Substitutions in a minibinder against ribosomal protein eS24

The target was eS24, a protein of the small ribosomal subunit. Its binding site spanned several helices and a short stretch of strand, with arginines and lysines surrounding a patch of nonpolar and aromatic side chains.

Target sequence: MSFKVEVLEEKKNELINRAELQFRIDHFGKGTPNRLEVKKKIAAMKNANEKLTIIRKMRTHYGSAYTTGKVNIYEDSKDLHLYEPFHIQVRNLDAEKRKEIYRLKKRKEPFKHLFELE

The starting design was a minibinder of 94 residues: DPDLFIAFDFLNSLARKFPKAKRRLNRMLNDLGDGLRDFRAGKLSPQQFENRMRSIFDKYASVRNLFSPEAQEEWKNHEEDFLREDVPLMIAAQ

This is the structural model for those sequences.
């Protein structure tokens, strides 16, 4: 992937045991990286578990070809599931898992296992 | 439709937290559903569909005045995610 991620700010939220980062991506004339590509890059940079790295927010500044955002990095999947809003968790999964979760939810069938297969 | 379930889940959660907003949020849900149905019926080009979805968020933007500051920020994040991720997926699926 040919984009650079800059961490602008990092703090530890000791109450819920997660690292909270703000980041910036310069695209260098290329399209905006998708959420899954960004989470993989940040997890690698921080030597963190990609499945416990949650992109909370991405905002693209189209005239300037950069994106800013926020990411939460957890140490425990139980904390992730407890503290991240459901819609954010789902957006951090690939499209096929996202579809399957909503299919199961509509049928009132169990789907939580799809989050933890990561 | 799975692509609308995230938006519906989010807006319904706001309606539960902020009951004074419930009527307008329900209308917004209907407008989003109508827009997708029009697109799938071939009544809207992809660009017209994107413009329709964006205009719906603009139409209901003042409902945020009923929210906490945290919920106003979550609305902005959801709007960006919906327009950047969900709308393109709906277009590609067509």
């Amino acid at each position: 992937m040919s984009f650079k991620v800059e961490v602008l700010e990092e703090k530890k939220n000791e109450l819920i045991n997660r690292a909270e980062l703000q980041f910036r991506i310069d695209h260098f004339g290329k399209g905006t990286p998708n959420r899954l590509e960004v989470k993989k890059k940040i997890a690698a940079m921080k030597n963190a578990n990609e499945k416990l790295t949650i992109i909370r927010k991405m905002r693209t500044h189209y005239g300037s070809a950069y994106t800013t955002g926020k990411v939460n990095i957890y140490e425990d999947s139980k904390d992730l599931h407890l503290y991240e809003p459901f819609h954010i968790q789902v957006r951090n999964l690939d499209a096929e898992k996202r579809k399957e979760i909503y299919r199961l939810k509509k049928r009132k069938e169990p789907f939580k296992h799809l989050f933890e297969l990561e | 439709d799975p692509d609308l379930f995230i938006a519906f889940d989010f807006l319904n959660s706001l309606a539960r937290k902020f009951p004074k907003a419930k009527r307008r949020l329900n209308r917004m849900l209907n407008d989003l559903g109508d827009g997708l149905r029009d697109f799938r019926a071939g009544k809207l080009s992809p660009q017209q569909f994107e413009n329709r979805m964006r205009s719906i968020f603009d139409k209901y933007a003042s409902v945020r005045n009923l929210f906490s500051p945290e919920a106003q920020e979550e609305w902005k994040n959801h709007e960006e995610d919906f327009l950047r991720e969900d709308v393109p997926l709906m277009i590609a699926a067509q």

All structures and binding effects reported here were computed, and none was measured. In the starting model, binder helix 1 lay against the target between His87 and Lys106, while helix 4 ran past target Arg35, Lys57, Arg59 and Arg91. Each mutant was made from the best design so far and compared with it.

The first mutant had tryptophan in place of Glu74, a helix 4 residue that only grazed target Arg56. Its predicted binding trailed that of the starting design. No reliable bound arrangement emerged, and so faint an original contact did not explain the loss.

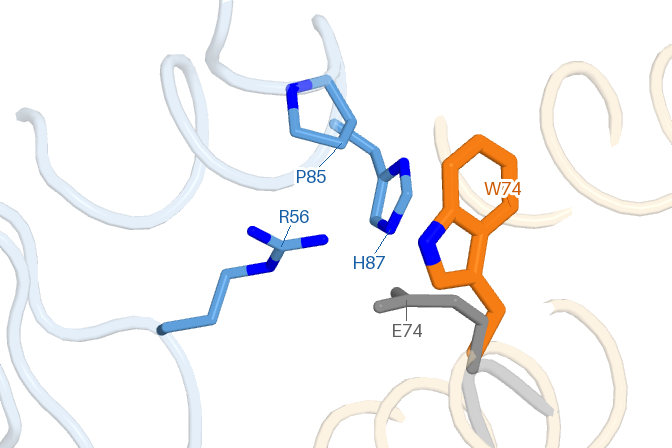
Tryptophan in place of Glu74, overlaid on the earlier pose near target Arg56, Pro85 and His87, with the old side chain gray, the new one orange and target residues blue. In every panel, a dashed line is a polar contact in that particular model; some don't hold up in repeat predictions, and the text doesn't count them.

Next came isoleucine in place of Asp81, which formed salt bridges from helix 4 to target Arg35 and Arg91 and also rested against Arg91. This mutant was predicted to bind far more loosely, and its position on the target was uncertain. Isoleucine cannot pair with arginine, so the substitution probably deprived two positive charges of a shared partner.

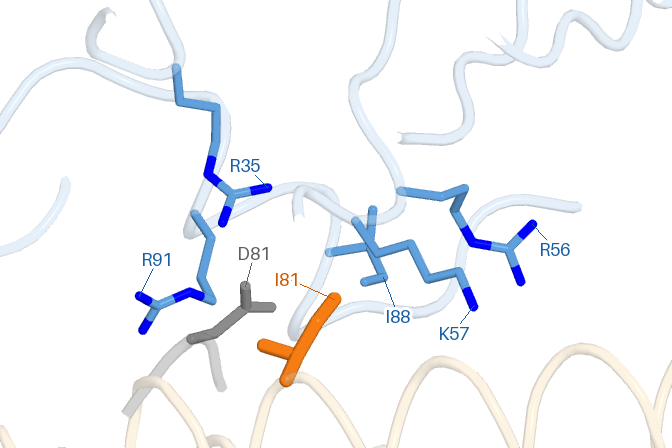
Isoleucine in place of Asp81, with target Arg35, Ile88 and Arg91 among the residues shown.

One mutant combined tyrosine in place of Phe5 with isoleucine in place of Glu80. Phe5, in helix 1, lay against target Tyr102 and Lys106, and Glu80, in helix 4, against target Arg59. The binder bearing both was expected to stick less well than the starting design. It could not be placed with confidence, and the cost could have come from the added hydroxyl, the lost acid or both.

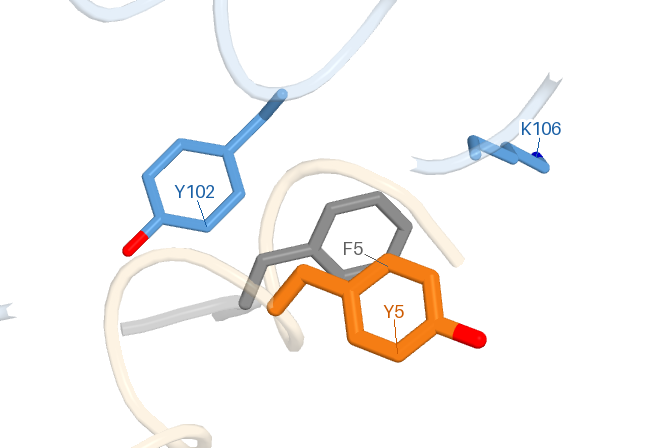
Tyrosine in place of Phe5, overlaid on the earlier pose beside target Tyr102 and Lys106.

Glycine in place of Asp9 was paired with isoleucine in place of Glu74. Asp9 made a salt bridge from helix 1 to target Lys105, while Glu74 brushed target Arg56. The computed effect was a large reduction in binding, with no dependable model of the complex. Glycine cannot make that bridge and may have loosened the helix, although its share of the loss was not isolated.

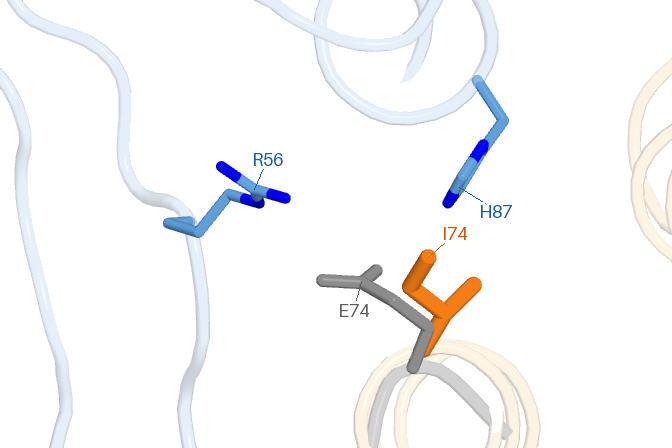
Isoleucine in place of Glu74, overlaid on the earlier pose near target Arg56 and His87.

Another mutant carried only leucine in place of Asp9, the partner of target Lys105. It was predicted to engage the target far more strongly than the starting design did, and it became the best design so far. Leu9 nestled against target Phe86, His87, Val90 and Lys105. Binder Phe5 gained contacts with target Val90 and Ile101, and binder Arg84 a hydrogen bond to the backbone of target Thr60, while binder Asp86 lost its salt bridge to target Arg98. Covering the nonpolar patch apparently outweighed the lost charge pairs.

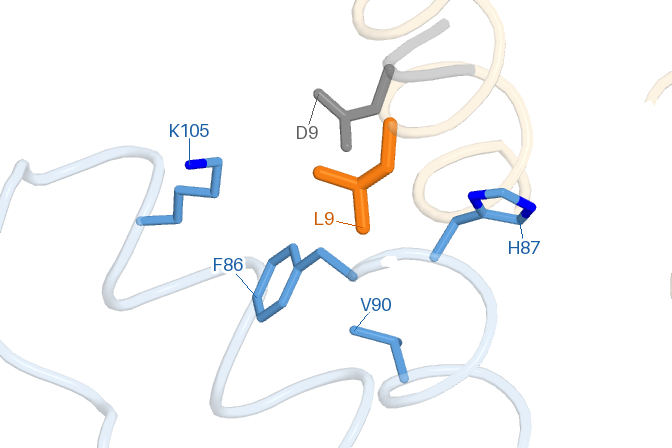
Leucine in place of Asp9, among target Phe86, His87, Val90 and Lys105.

With Leu9 carried forward, tyrosine was put in place of Ile6, which sat in helix 1 against target Val90, Arg91 and Arg98. Predicted binding deteriorated sharply, and the mutant found no convincing position. The larger ring, with its polar tip, probably did not fit the space that isoleucine had filled.

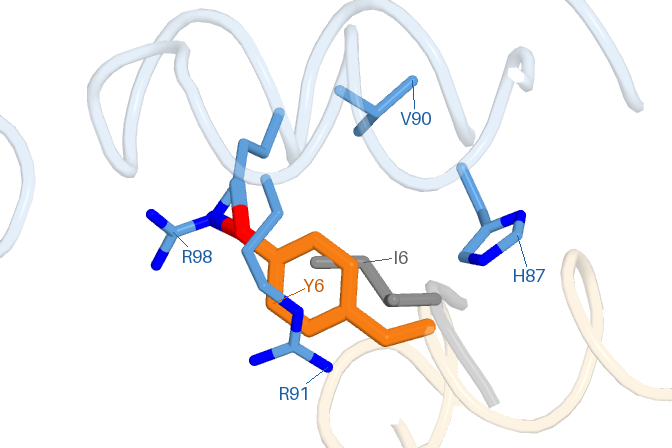
Tyrosine in place of Ile6, with target His87, Val90, Arg91 and Arg98.

Phenylalanine in place of Pro2 came with tryptophan in place of Glu85. Pro2, in the opening loop, touched target Tyr102, and Glu85, in helix 4, formed salt bridges with target Arg35 and Arg91. Modelled binding fell far behind that of the best design so far, and the new contacts could not be assigned. Removing an acid from this arginine pair was a plausible cause, though either bulky newcomer may have contributed.

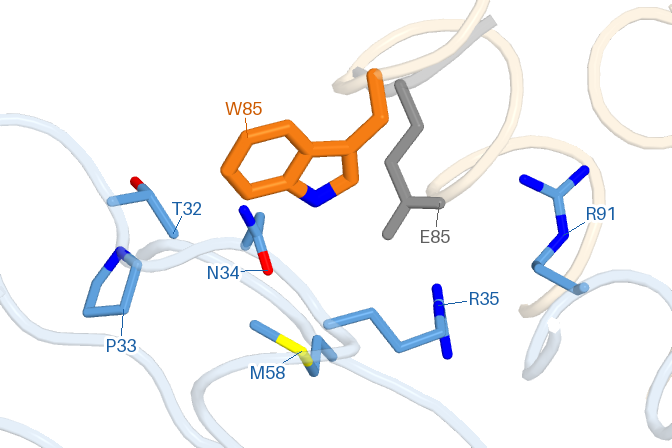
Tryptophan in place of Glu85, overlaid on the earlier pose near target Arg35, Met58 and Arg91.

The next mutant had leucine in place of both Pro2 and Phe10, which contacted target Tyr102 and His87, respectively. It was predicted to hold the target more loosely than the best design so far. Leu2 touched target Lys99 and Tyr102, with a hydrogen bond from its own backbone to Tyr102, and Leu10 still met target His87. These contacts did not account for the decline.

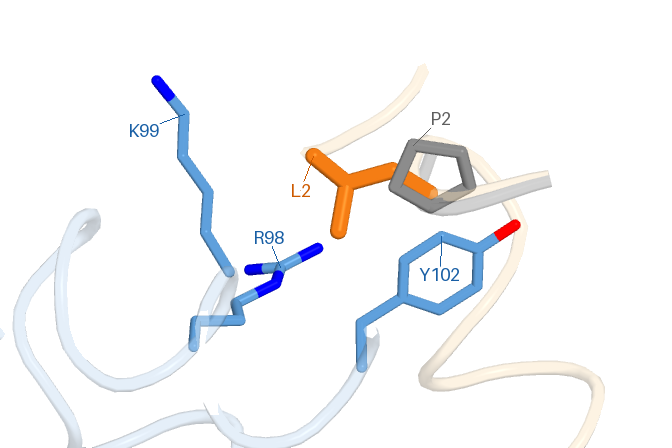
Leucine in place of Pro2, beside target Arg98, Lys99 and Tyr102.

Valine in place of Leu9 was combined with histidine in place of Asp81. Leu9 covered target Phe86, His87, Val90 and Lys105, and Asp81 bridged target Arg35 and Arg91. This binder was expected to stick far less well than the best design so far, and its placement was unresolved. The earlier loss with isoleucine at position 81 suggested that the missing acid mattered, but the shorter valine may also have covered less of the patch.

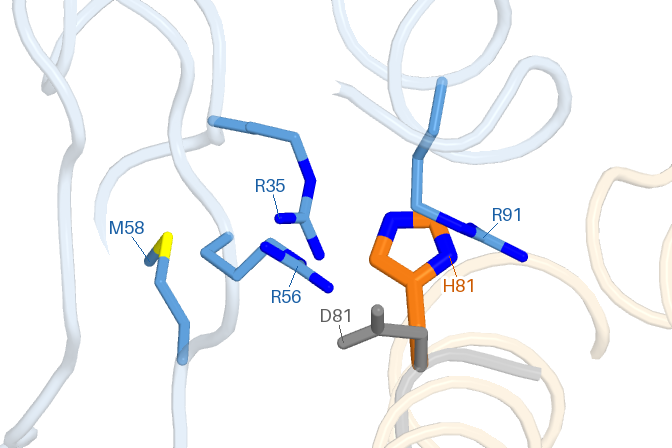
Histidine in place of Asp81, overlaid on the earlier pose with target Arg35, Arg56, Met58 and Arg91.

Serine was then put in place of Phe5, whose ring by now lay against target Val90, Ile101, Tyr102 and Lys105. The substitution greatly reduced computed binding. Ser5 reached only target Tyr102, and binder Leu9 lost touch with target His87. Binder Pro2 and Asp3 picked up contacts with target Lys99, as did binder Phe8 with target Tyr102, but these seemingly could not replace the nonpolar surface that the ring had buried.

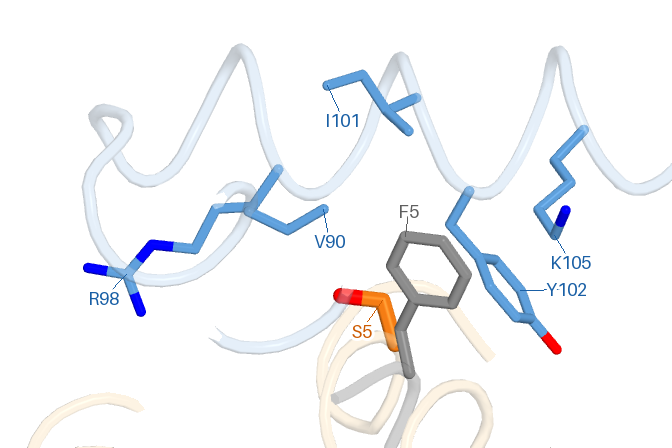
Serine in place of Phe5, with target Val90, Arg98, Ile101, Tyr102 and Lys105.

A helix 4 mutant had aspartate in place of Asn77 and glutamate in place of Leu89. Asn77 leaned on target Lys57, whereas Leu89 had no lasting contact. The mutant was predicted to engage the target more strongly, and it became the best design so far. Asp77 stayed against target Lys57 and formed a salt bridge with target Arg59, and Glu89 paired with target Arg98. A salt bridge from binder Glu74 to target Arg56 and the hydrogen bond from binder Arg84 to target Thr60 disappeared. A closer charge match to this basic surface was the likely benefit, though neither acid was tested alone.

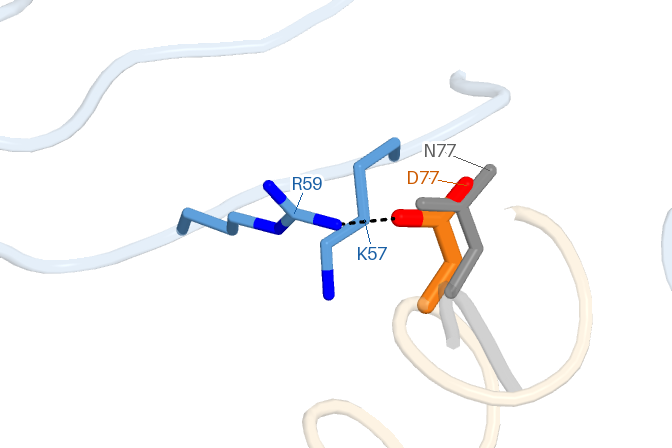
Aspartate in place of Asn77, beside target Lys57 and Arg59.

On the design carrying Leu9, Asp77 and Glu89, glutamate was put in place of both Phe8 and Leu9. Phe8 had no consistent partner, and Leu9 lay on target Phe86, His87 and Val90. Predicted binding improved, making this the best design so far. Glu8 formed a salt bridge with target Lys106, Glu9 paired with target Lys105 while still touching target Phe86, and binder Phe5 also reached Phe86. Being longer than the original aspartate, Glu9 may have combined packing with charge pairing, but the gain belonged to the two substitutions together.

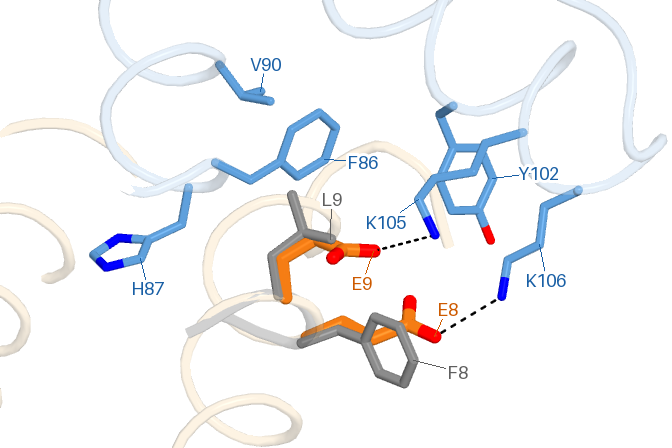
Glutamate in place of Phe8 and Leu9, with target Phe86, His87, Val90, Tyr102, Lys105 and Lys106.

Tryptophan in place of the new Glu8 was tried with glutamate in place of Phe82. Glu8 paired with target Lys106, and Phe82, in helix 4, scarcely reached target Arg91. Computed binding lagged far behind that of the best design so far, with no trustworthy bound structure. The lost salt bridge may have mattered, and a charge at position 82 might also have disturbed the binder's own packing.

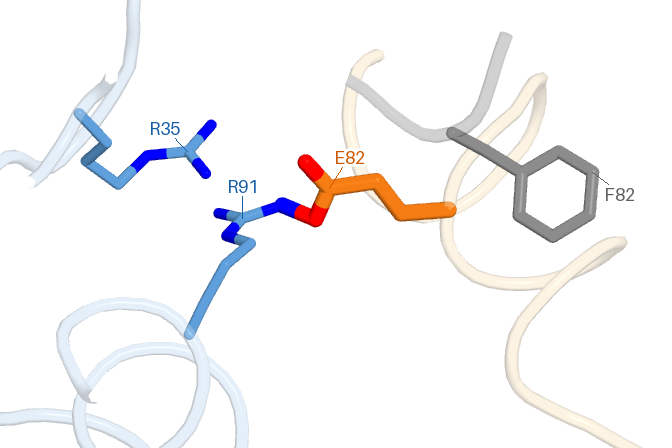
Glutamate in place of Phe82, near target Arg35 and Arg91.

Phenylalanine went in place of Lys76, a helix 4 residue whose positive charge sat close to that of target Arg59. The mutant was predicted to bind much like the best design so far and was not kept. Phe76 made no persistent contact with the target, and any repulsion relieved was apparently minor.

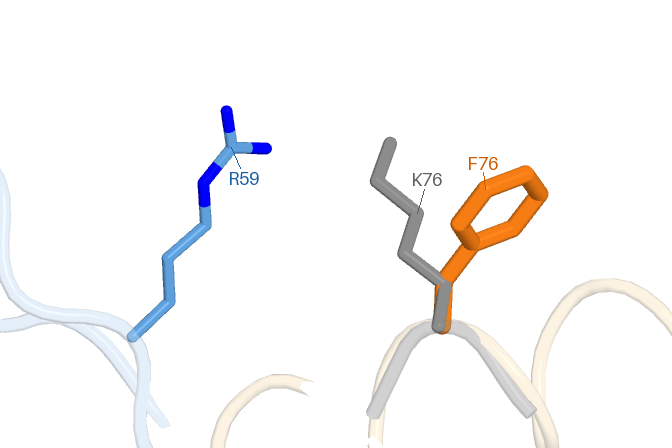
Phenylalanine in place of Lys76, near target Arg59.

Tyrosine was put in place of Glu9, which touched target Phe86 and paired with target Lys105. The resulting binder was expected to stick less well than the best design so far. Tyr9 lay against both residues but made no salt bridge. Since uncharged leucine had also done well here, tyrosine probably fell short by offering neither glutamate's charge nor leucine's contact with target His87 and Val90.

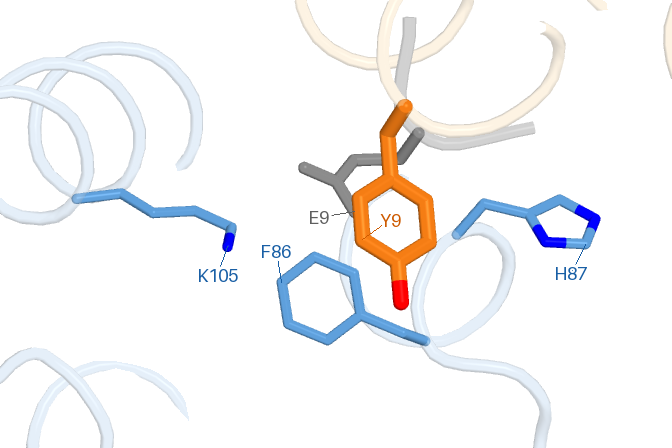
Tyrosine in place of Glu9, with target Phe86, His87 and Lys105.

Glutamine was put in place of Arg84, a helix 4 residue that now only skimmed target Thr60. Predicted binding held about steady, and the substitution was not carried forward. Gln84 made a hydrogen bond to the backbone of target Thr60, and binder Glu80 gained salt bridges with target Lys57 and Arg59. Why these contacts brought no clear benefit was not evident.

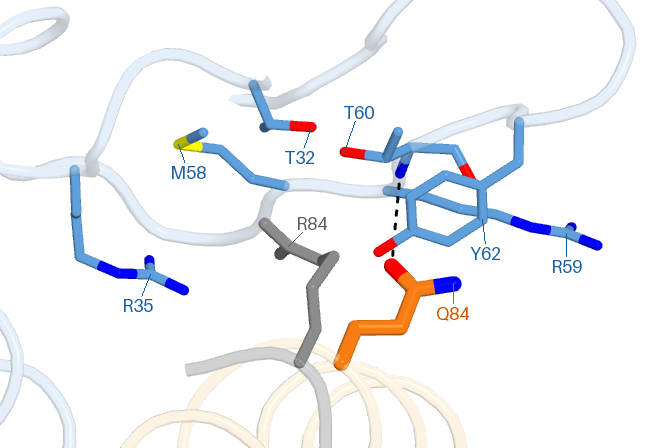
Glutamine in place of Arg84, with target Arg35, Arg59 and Thr60 among the residues shown.

The best design overall had glutamate in place of the starting Phe8, Asp9 and Leu89, and aspartate in place of Asn77. It was predicted to bind far better than the starting design, with a confidently modelled interface.

Final sequence: DPDLFIAEEFLNSLARKFPKAKRRLNRMLNDLGDGLRDFRAGKLSPQQFENRMRSIFDKYASVRNLFSPEAQEEWKDHEEDFLREDVPEMIAAQ

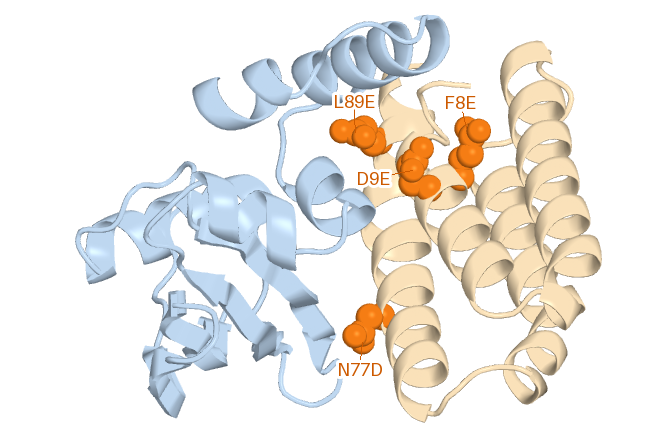
The whole final complex, with the target pale blue, the binder pale orange and the side chains that differ from the start as orange spheres.

Taken together, the predictions favored a compact nonpolar contact flanked by acids. In binder helix 1, this meant phenylalanine at position 5, against target Phe86, Val90, Ile101, Tyr102 and Lys105, and isoleucine at position 6, against target Val90, Arg91 and Arg98. Position 9 suited either leucine on the nonpolar patch or glutamate reaching target Lys105, the latter alongside Glu8 facing target Lys106. In helix 4, the favored design kept Asp81 and Glu85 at target Arg35 and Arg91, with the clearest evidence for Asp81. It also set Glu89 against target Arg98 and Asp77 by the basic strand, where its salt bridge went to target Lys57 in the final model.

The predictions argued against a small polar residue at position 5, tyrosine at 6 or 9, tryptophan at 74 and loss of the acid at 81. Mutants that removed Glu8 or Glu85 also fared poorly, though each carried a second substitution, and the changes tried at 76 and 84 made little predicted difference.